Substitutions in a nanobody against a Bacillaceae nucleotidyltransferase

The target is a nucleotidyltransferase from Bacillaceae: MKNNSVQQPNLASSDRNDILAYLKHIIKDELKENACNVYLFGSWARNEEKRTSDIDIAIDSKNILSEKCWVEISERIEESYLPYRVDIINLSNTSEAIKEKVMKEGILWKD

The starting nanobody, numbered sequentially along its chain, is: QVQLQESGGGLVQAGGSLRLSCTASGRTFSIYYMGWFRQAPGKDREFVAAINRRGTRTDNAGSVKGRFTISRDNAKNTVYLQMNSLKPEDTAVYYCAAVDPGNTRITPDNPYWGQGTQVTVSS

A model of the two together, with the target as the first chain:
């Protein structure tokens, strides 16, 4: 549990766990009223990320999320101090290859 | 549901410039990540450039980095591709793409495409 201090990471002081915890918080906060699964996948899930690696997030919603909800999630992330690009994937509208990748390596962030 | 119409293609000499435009109708333009792909004869459609909803972040394919610039004007429901220092290998049909709001990554499986505009670069 983090202290009551600046919750925004910066490049000089943030480790991967702080970055991921901050991103997880944004996403869970935006989706708290929705029945959906959220996964981290890709290089960050495999602990193979580089400084230039995007953070890959998959969302599998039981109910159709509104366009406003999708936009608010991505916009809140883009307005944050995260020093990484975050890719959001709607699992109900993506390729079988991506679905299989998430099934194999996805780390559950919300259920 | 979003309808995309490209314009601005044509014939240009190597080293020249063109600006492509893509106008969207049918749905609110500002909710879409937008991009450009191209397809040369006998090749797969390939990524060229992408831009986020606000136009604050762009991505370019390595082959066009420094030469092509994607931009958007949300008030005009239009995305642009400024193509400078054109080479014969840039000859292709260029397609505008809009990404469903639930995705922030643009891929060849994207459901919303324009009809394409031909760019021909002569040597």
């Amino acid at each position: 549990m983090k202290n009551n201090s600046v919750q925004q990471p910066n490049l000089a002081s943030s480790d991967r766990n702080d970055i991921l915890a901050y991103l997880k918080h944004i996403i869970k906060d935006e989706l708290k009223e929705n029945a959906c699964n959220v996964y981290l996948f890709g290089s960050w899930a495999r602990n193979e990320e580089k400084r230039t690696s995007d953070i890959d997030i998959a969302i599998d919603s039981k109910n159709i999320l509104s366009e406003k909800c999708w936009v608010e999630i991505s916009e809140r992330i883009e307005e944050s101090y995260l020093p990484y690009r975050v890719d959001i994937i709607n699992l109900s509208n993506t390729s079988e290859a991506i679905k299989e990748k998430v099934m194999k390596e996805g780390i559950l962030w919300k259920d | 549901q979003v309808q995309l119409q490209e314009s601005g293609g044509g014939l240009v000499q190597a080293g020249g410039s063109l600006r492509l435009s893509c106008t969207a109708s049918g749905r609110t333009f500002s909710i879409y990540y937008m991009g450009w792909f191209r397809q040369a004869p006998g090749k797969d459609r390939e990524f060229v450039a992408a831009i986020n909803r606000r136009g604050t972040r762009t991505d370019n394919a390595g082959s066009v980095k420094g030469r092509f610039t994607i931009s958007r004007d949300n008030a005009k429901n239009t995305v642009y591709l400024q193509m400078n220092s054109l080479k014969p290998e840039d000859t292709a049909v260029y397609y505008c793409a809009a990404v469903d709001p639930g995705n922030t990554r643009i891929t060849p499986d994207n459901p919303y495409w324009g009809q394409g505009t031909q760019v021909t670069v002569s040597s």

All structures and binding outcomes here are predictions from modeled interfaces, not measurements.

Round 1 makes Arg54Asn and Asp109Tyr in the binder. Arg54, in CDR2, forms salt bridges with the target's Glu75 and Glu79, while Asp109, in CDR3, only grazes target Ser95. How does the pair compare with the starting design?

Prediction: The variant is predicted to bind far worse, and the start remains the running best. No reliable pose emerges. Losing a positive charge beside an acidic helix is a plausible cause, though Tyr109 may contribute.

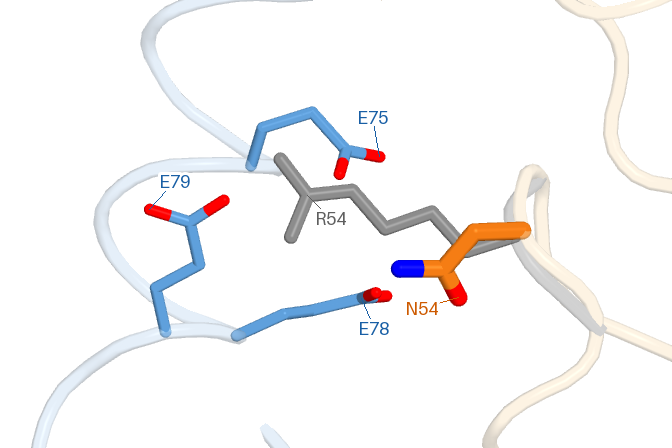
Arg54Asn is overlaid on the earlier pose near target Glu75, Glu78 and Glu79, with the old side chain gray, the new one orange and target residues blue. These views use one predicted model apiece and draw its polar contacts as dashes; the text counts only contacts that most of the models share.

Round 2 tries Asn103Asp in CDR3, where the binder's asparagine hydrogen-bonds to the backbone of target Asn90. What happens when an amide becomes an acid of similar shape?

Prediction: Predicted binding is greatly reduced, and the model cannot place the binder with confidence. Aspartate lacks the amide's hydrogen-bond donor and adds a charge, either of which may suit this backbone site poorly.

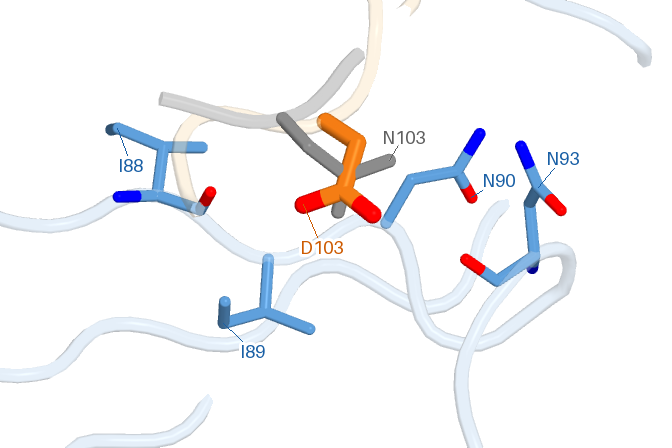
Asn103Asp is overlaid on the earlier pose beside target Ile88, Ile89, Asn90 and Asn93.

Round 3 pairs Pro101Leu with Gly102Ala in CDR3. Pro101 lightly brushes the target's Glu67 and Trp70, and Gly102 makes a backbone-to-backbone hydrogen bond with target Asn90. What do more hydrophobic side chains do here?

Prediction: The pair is computed to be highly unfavorable, leaving the pose uncertain. Proline restrains a backbone and glycine frees it, so replacing both may reshape the loop.

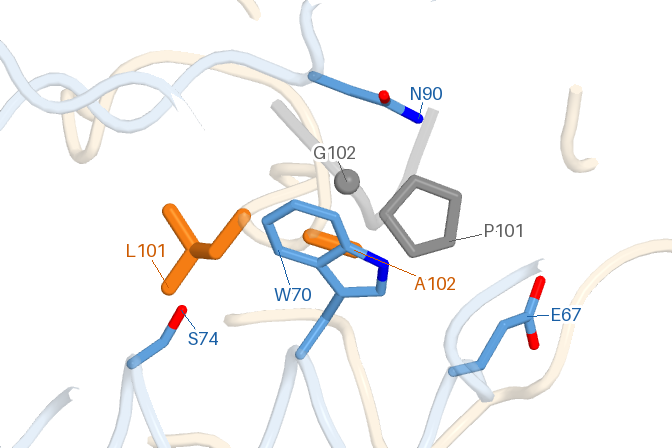
Pro101Leu and Gly102Ala are shown with target Glu67, Trp70, Ser74 and Asn90.

Round 4 combines Ile31Phe and Gly102Ser. Ile31, in CDR1, rests against target Val71, and Gly102 has its backbone bond to target Asn90. How does the interface respond?

Prediction: This design is predicted to bind better and becomes the running best, carrying both substitutions forward. Phe31 lies against target Glu67 as well as Val71. Ser102 contacts target Trp70 and Asn90 and hydrogen-bonds to the latter, while binder Asp100 loses its bond to target Asn93. A broader ring and a small polar group may each improve the fit, but their effects cannot be separated.

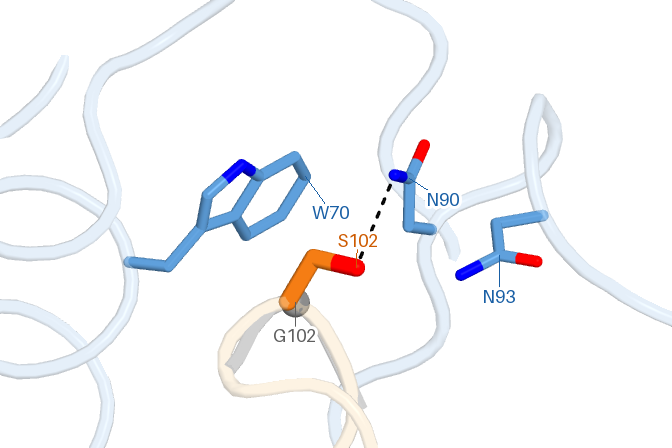
Gly102Ser is shown with target Trp70, Asn90 and Asn93.

Round 5 introduces Arg27Phe and Asn103His. Arg27, in CDR1, forms a salt bridge with target Glu67, and Asn103 now bonds to the backbone of target Asn90 and Asn93. What follows from putting rings at both positions?

Prediction: Predicted binding is improved, and both substitutions join the running best. Phe27 has no lasting target contact, but His103 nestles against target Ile89, Asn90 and Asn93, bonding to the Asn93 backbone. Binder Tyr32 gains a hydrogen bond to target Glu67, and Pro101 settles against target Val71. Some contacts go, including the bond from binder Asn52 to target Glu78. Histidine's mix of packing and hydrogen bonding may help, as may the rearrangement around Glu67.

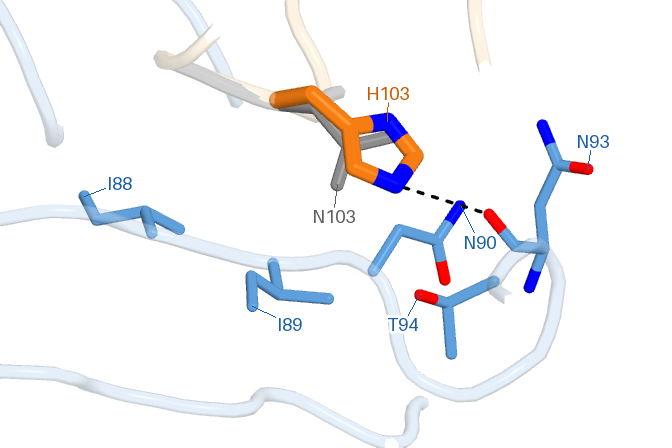
Asn103His is shown with target Ile88, Ile89, Asn90, Asn93 and Thr94.

Round 6 makes Arg57Glu and Arg105Tyr. Arg57, in CDR2, sits near the like-charged target Arg85, and Arg105, in CDR3, forms a salt bridge with target Asp87. How does the binder fare without these arginines?

Prediction: It is predicted to bind much more weakly. Glu57 finds no stable partner, and binder Asp59 loses its salt bridge with Arg85. Tyr105 touches Asp87 without pairing charges, and a regained bond from binder Asp100 to target Asn93 does not compensate. The lost salt bridges probably outweigh any relief of repulsion.

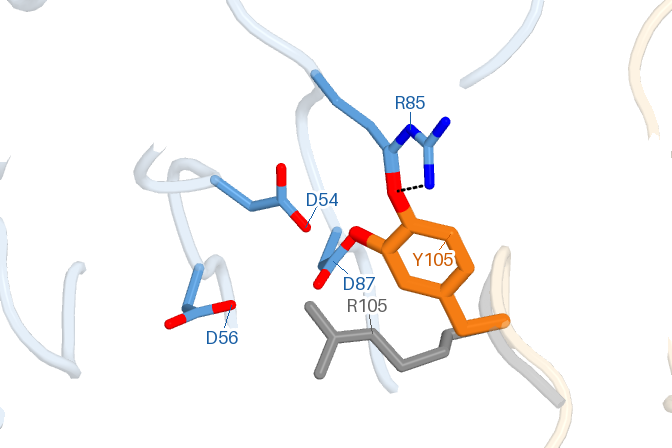
Arg105Tyr is shown with target Asp54, Asp56, Arg85 and Asp87.

Round 7 tests Tyr32Ile with Arg53His. Tyr32 hydrogen-bonds to target Glu67. Arg53, in CDR2, lies on target Val71, bonds to Ser74 and forms a salt bridge with Glu75. What do shorter side chains do along this helix?

Prediction: Predicted binding is sharply reduced. Ile32 makes no consistent contact, and His53 still reaches Val71 and Glu75 but offers a hydrogen bond in place of the salt bridge. Binder Pro101 leaves Val71, while Asn52 and Asp100 regain their hydrogen bonds. Weaker engagement of the helix's glutamates is a likely reason.

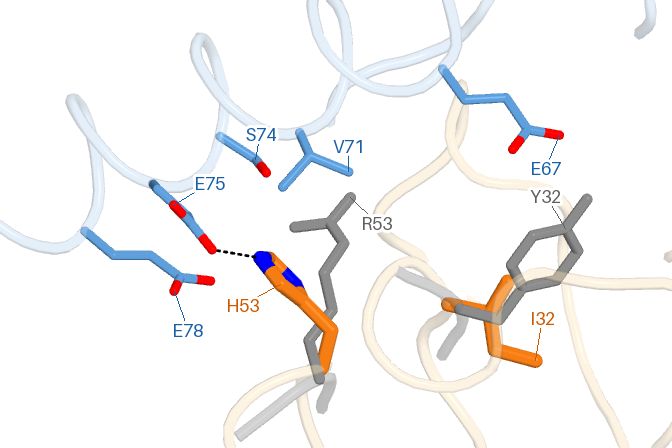
Tyr32Ile and Arg53His are shown with target Glu67, Val71, Ser74, Glu75 and Glu78.

Round 8 makes Ser102Tyr alone. The binder's serine sits against target Trp70 and Asn90, bonding to Asn90 through both backbone and side chain. How does a hydroxyl on an aromatic ring compare?

Prediction: The substitution is computed to be strongly unfavorable, and no dependable pose is found. A site that accepts glycine and serine probably has too little room for tyrosine.

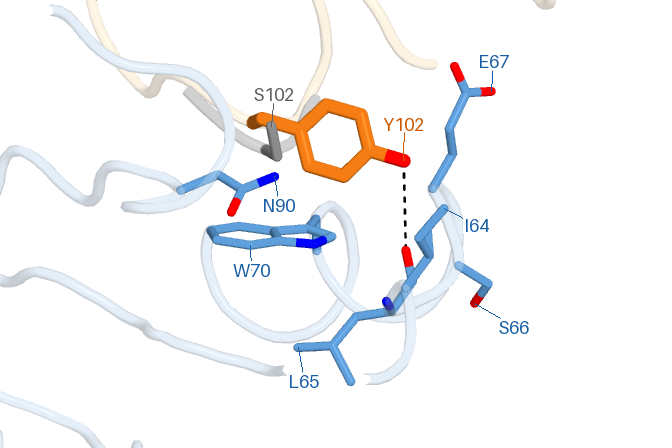
Ser102Tyr is shown with target Ile64, Leu65, Ser66, Glu67, Trp70 and Asn90.

Round 9 takes Arg105Tyr by itself, replacing the binder arginine that contacts and pairs with target Asp87. What is its effect when Arg57 stays?

Prediction: The variant is predicted to bind worse. Tyr105 lies against target Asp87 and Ile89, but the added packing apparently cannot replace the salt bridge. The drop is smaller than in round 6, suggesting that Arg57Glu carried a cost of its own.

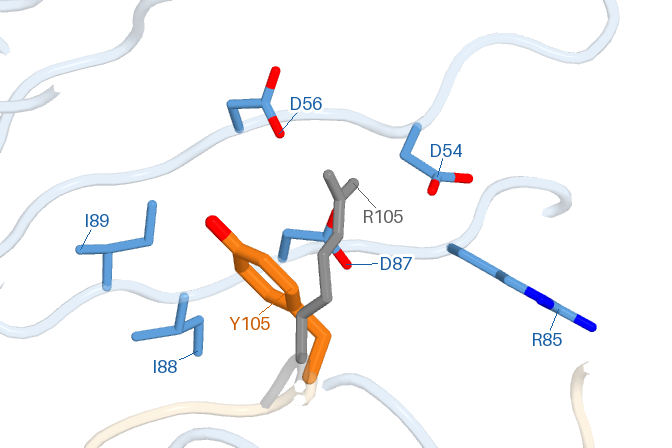
Arg105Tyr is shown with target Asp54, Asp56, Arg85, Asp87, Ile88 and Ile89.

Round 10 combines Arg53Leu and Arg105Glu. Arg53 engages the target's Val71, Ser74 and Glu75, and Arg105 pairs with its Asp87. What do a hydrophobic residue and a reversed charge bring?

Prediction: Predicted binding is reduced by a wide margin, with no trustworthy pose. Leucine cannot form a salt bridge with Glu75, and glutamate would be expected to repel Asp87. Either could account for the result.

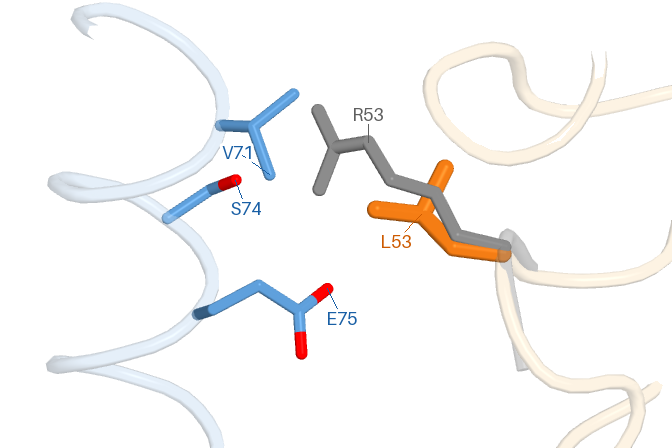
Arg53Leu is overlaid on the earlier pose near target Val71, Ser74 and Glu75.

Round 11 tries Phe31Leu and Arg53Lys. Phe31 covers the target's Glu67, Lys68 and Val71, and Arg53 spans its Val71, Ser74 and Glu75. Is it enough to keep one position hydrophobic and the other positive?

Prediction: The design is predicted to bind far more weakly, and its placement is uncertain. Leucine lacks the ring's flat face and lysine lacks arginine's broad hydrogen-bonding tip, so shape may matter at one or both sites.

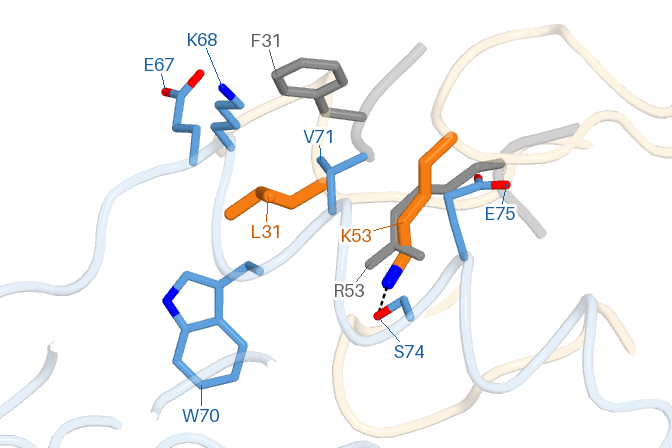
Phe31Leu and Arg53Lys are shown with target Glu67, Lys68, Trp70, Val71, Ser74 and Glu75.

Round 12 makes Arg57Lys, changing the binder residue that lies close to target Arg85. Are the two basic side chains interchangeable here?

Prediction: Lysine is computed to be unfavorable. It holds no steady contact with the target, and the salt bridge from binder Asp59 to Arg85 disappears, as it did in the Glu57 variant. Arginine may help organize this cluster of charges despite its like-charged neighbor.

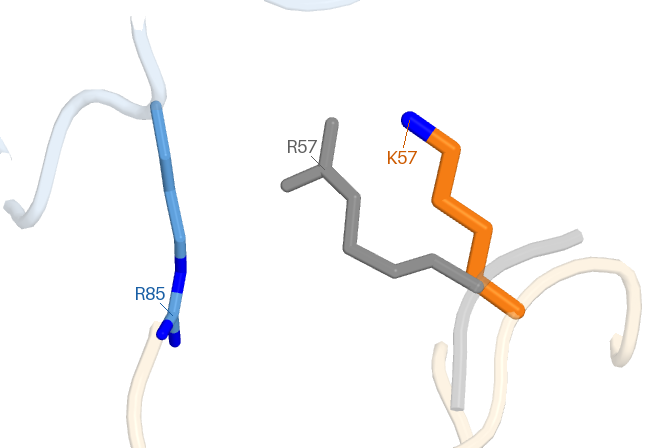
Arg57Lys is shown with target Arg85.

Round 13 pairs Pro101Met with Arg105Lys. Pro101 rests on the target's Glu67 and Val71, and Arg105 bridges to its Asp87. How does CDR3 take a flexible hydrophobic residue and a different positive group?

Prediction: Predicted binding is greatly reduced, and the model settles on no convincing complex. As in round 3, losing proline may loosen the loop, but it again changes alongside another residue, and lysine could also be responsible.

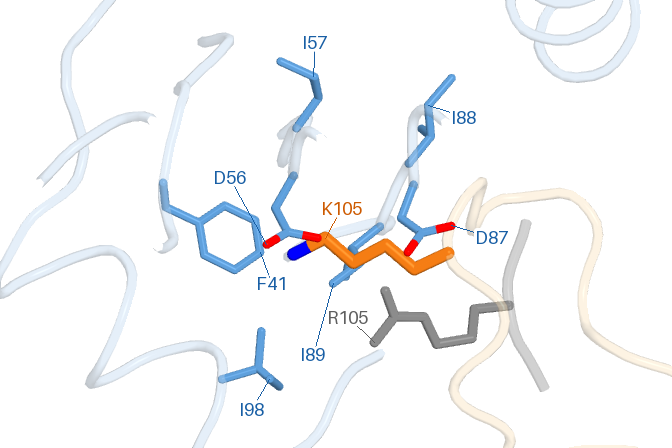
Arg105Lys is overlaid on the earlier pose among target Phe41, Asp56, Ile57, Asp87, Ile88, Ile89 and Ile98.

Round 14 introduces Ser102Asn and Thr104Met. Ser102 contacts the target's Trp70 and Asn90. Thr104 leans on target Ile88 and hydrogen-bonds to its backbone through both main chain and side chain. What do longer residues do along this strand?

Prediction: The variant is predicted to bind much worse and lacks a well-defined pose. Asparagine may crowd position 102, and methionine has no hydroxyl to offer the Ile88 backbone.

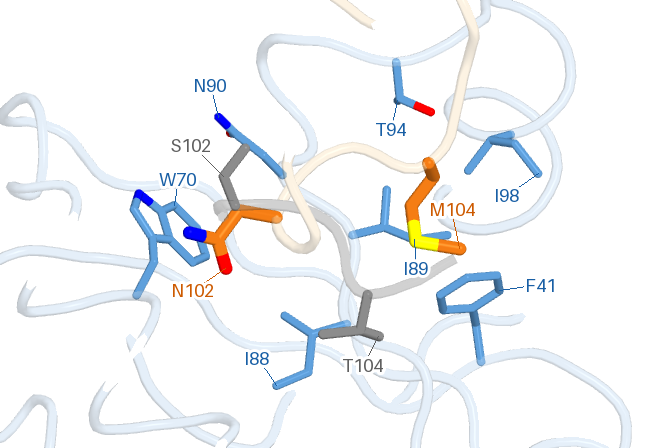
Ser102Asn and Thr104Met are overlaid on the earlier pose among target Phe41, Trp70, Ile88, Ile89, Asn90, Thr94 and Ile98.

Round 15 makes Tyr33Asn in CDR1, where the binder's tyrosine hydrogen-bonds to target Glu78. What happens with a smaller polar residue?

Prediction: The design is predicted to bind more tightly, so Asn33 enters the running best. It makes no persistent target contact, and binder Arg53 loses its hydrogen bond to target Ser74. The contacts do not explain the gain.

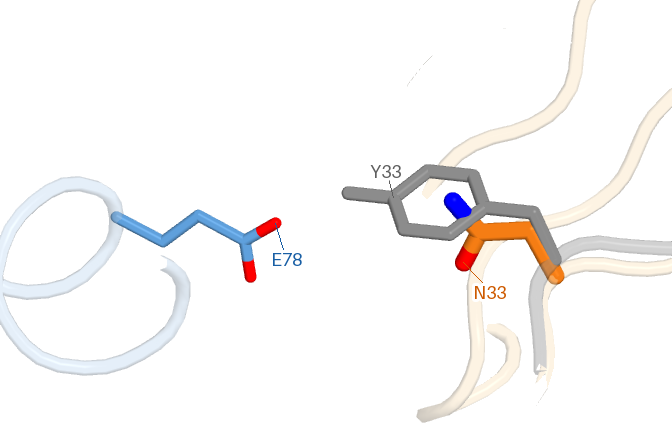
Tyr33Asn is shown with target Glu78.

Round 16 tries Thr104Ser. The binder's threonine sits against target Ile88 and bonds to its backbone. What difference does removing a methyl group make?

Prediction: Predicted binding is reduced. Ser104 keeps the bonds to Ile88 and adds one to target Asp87, so the contacts offer no clear cause. Threonine's branched side chain may better hold the extended backbone shape used to pair with a strand.

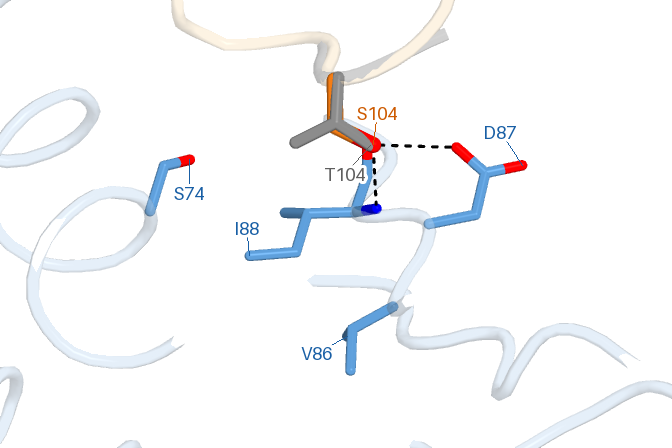
Thr104Ser is shown with target Ser74, Val86, Asp87 and Ile88.

Round 17 makes His103Tyr. The binder's histidine lies against target Ile89, Asn90 and Asn93 and bonds to the Asn93 backbone. How does a larger polar ring compare?

Prediction: Tyrosine is computed to be highly unfavorable. It contacts target Ile89, Asn90 and Thr94 and bonds to the backbone of Asn90 and Asn93, which does not explain the decline. Its length may strain a site that accommodates asparagine and histidine.

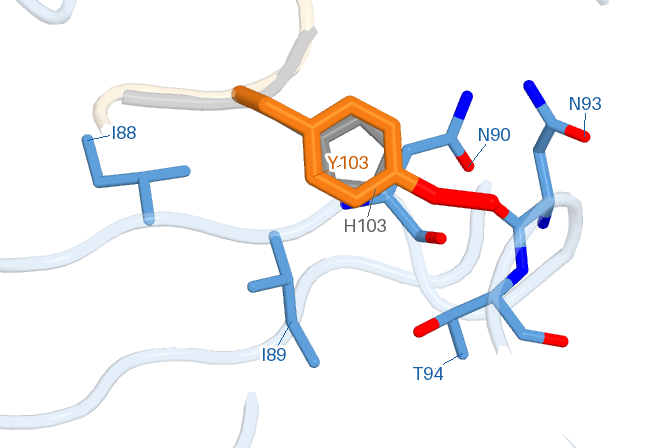
His103Tyr is shown with target Ile88, Ile89, Asn90, Asn93 and Thr94.

The best design overall comes from round 15 and carries Arg27Phe, Ile31Phe, Tyr33Asn, Gly102Ser and Asn103His. It has a confidently modeled interface and is predicted to bind far better than the start.

Its sequence is: QVQLQESGGGLVQAGGSLRLSCTASGFTFSFYNMGWFRQAPGKDREFVAAINRRGTRTDNAGSVKGRFTISRDNAKNTVYLQMNSLKPEDTAVYYCAAVDPSHTRITPDNPYWGQGTQVTVSS

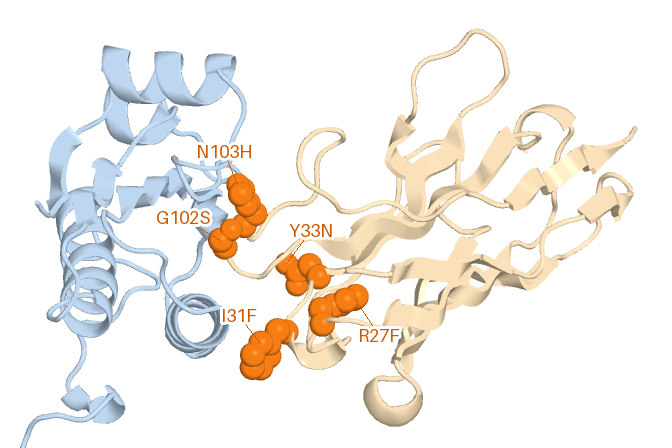
The final complex is shown with the target pale blue, the binder pale orange and the side chains that differ from the start as orange spheres.

What, then, does this target want? Along its acidic helix, the predictions favor aromatic residues in CDR1 and arginines in CDR2. Binder Phe31 covers target Glu67, Lys68 and Val71, and Tyr32 bonds to Glu67. Binder Arg53 and Arg54 pair with target Glu75, and Arg54 also with Glu79. Binder Arg57 reaches target Glu78, beside the bridge from binder Asp59 to target Arg85. Position 33 is predicted to do better with asparagine than tyrosine, even without a contact.

Along the target's strand from Asp87 to Asn90, the predictions favor a closely fitted CDR3: a small serine at 102, a compact histidine at 103, threonine at 104 for backbone pairing, and arginine at 105 for target Asp54 and Asp87. Binder Pro101 rests on the adjacent helix. The evidence for proline, and for the residues at 31, 32, 53 and 54, comes from paired substitutions and is less certain.

The predictions disfavor tyrosine at 102, 103 or 105, aspartate at 103, serine at 104 and lysine at 57, and every variant that replaces a CDR2 arginine or Arg105 is predicted to bind worse. Keeping a charge or adding a contact does not by itself ensure better predicted binding to this surface.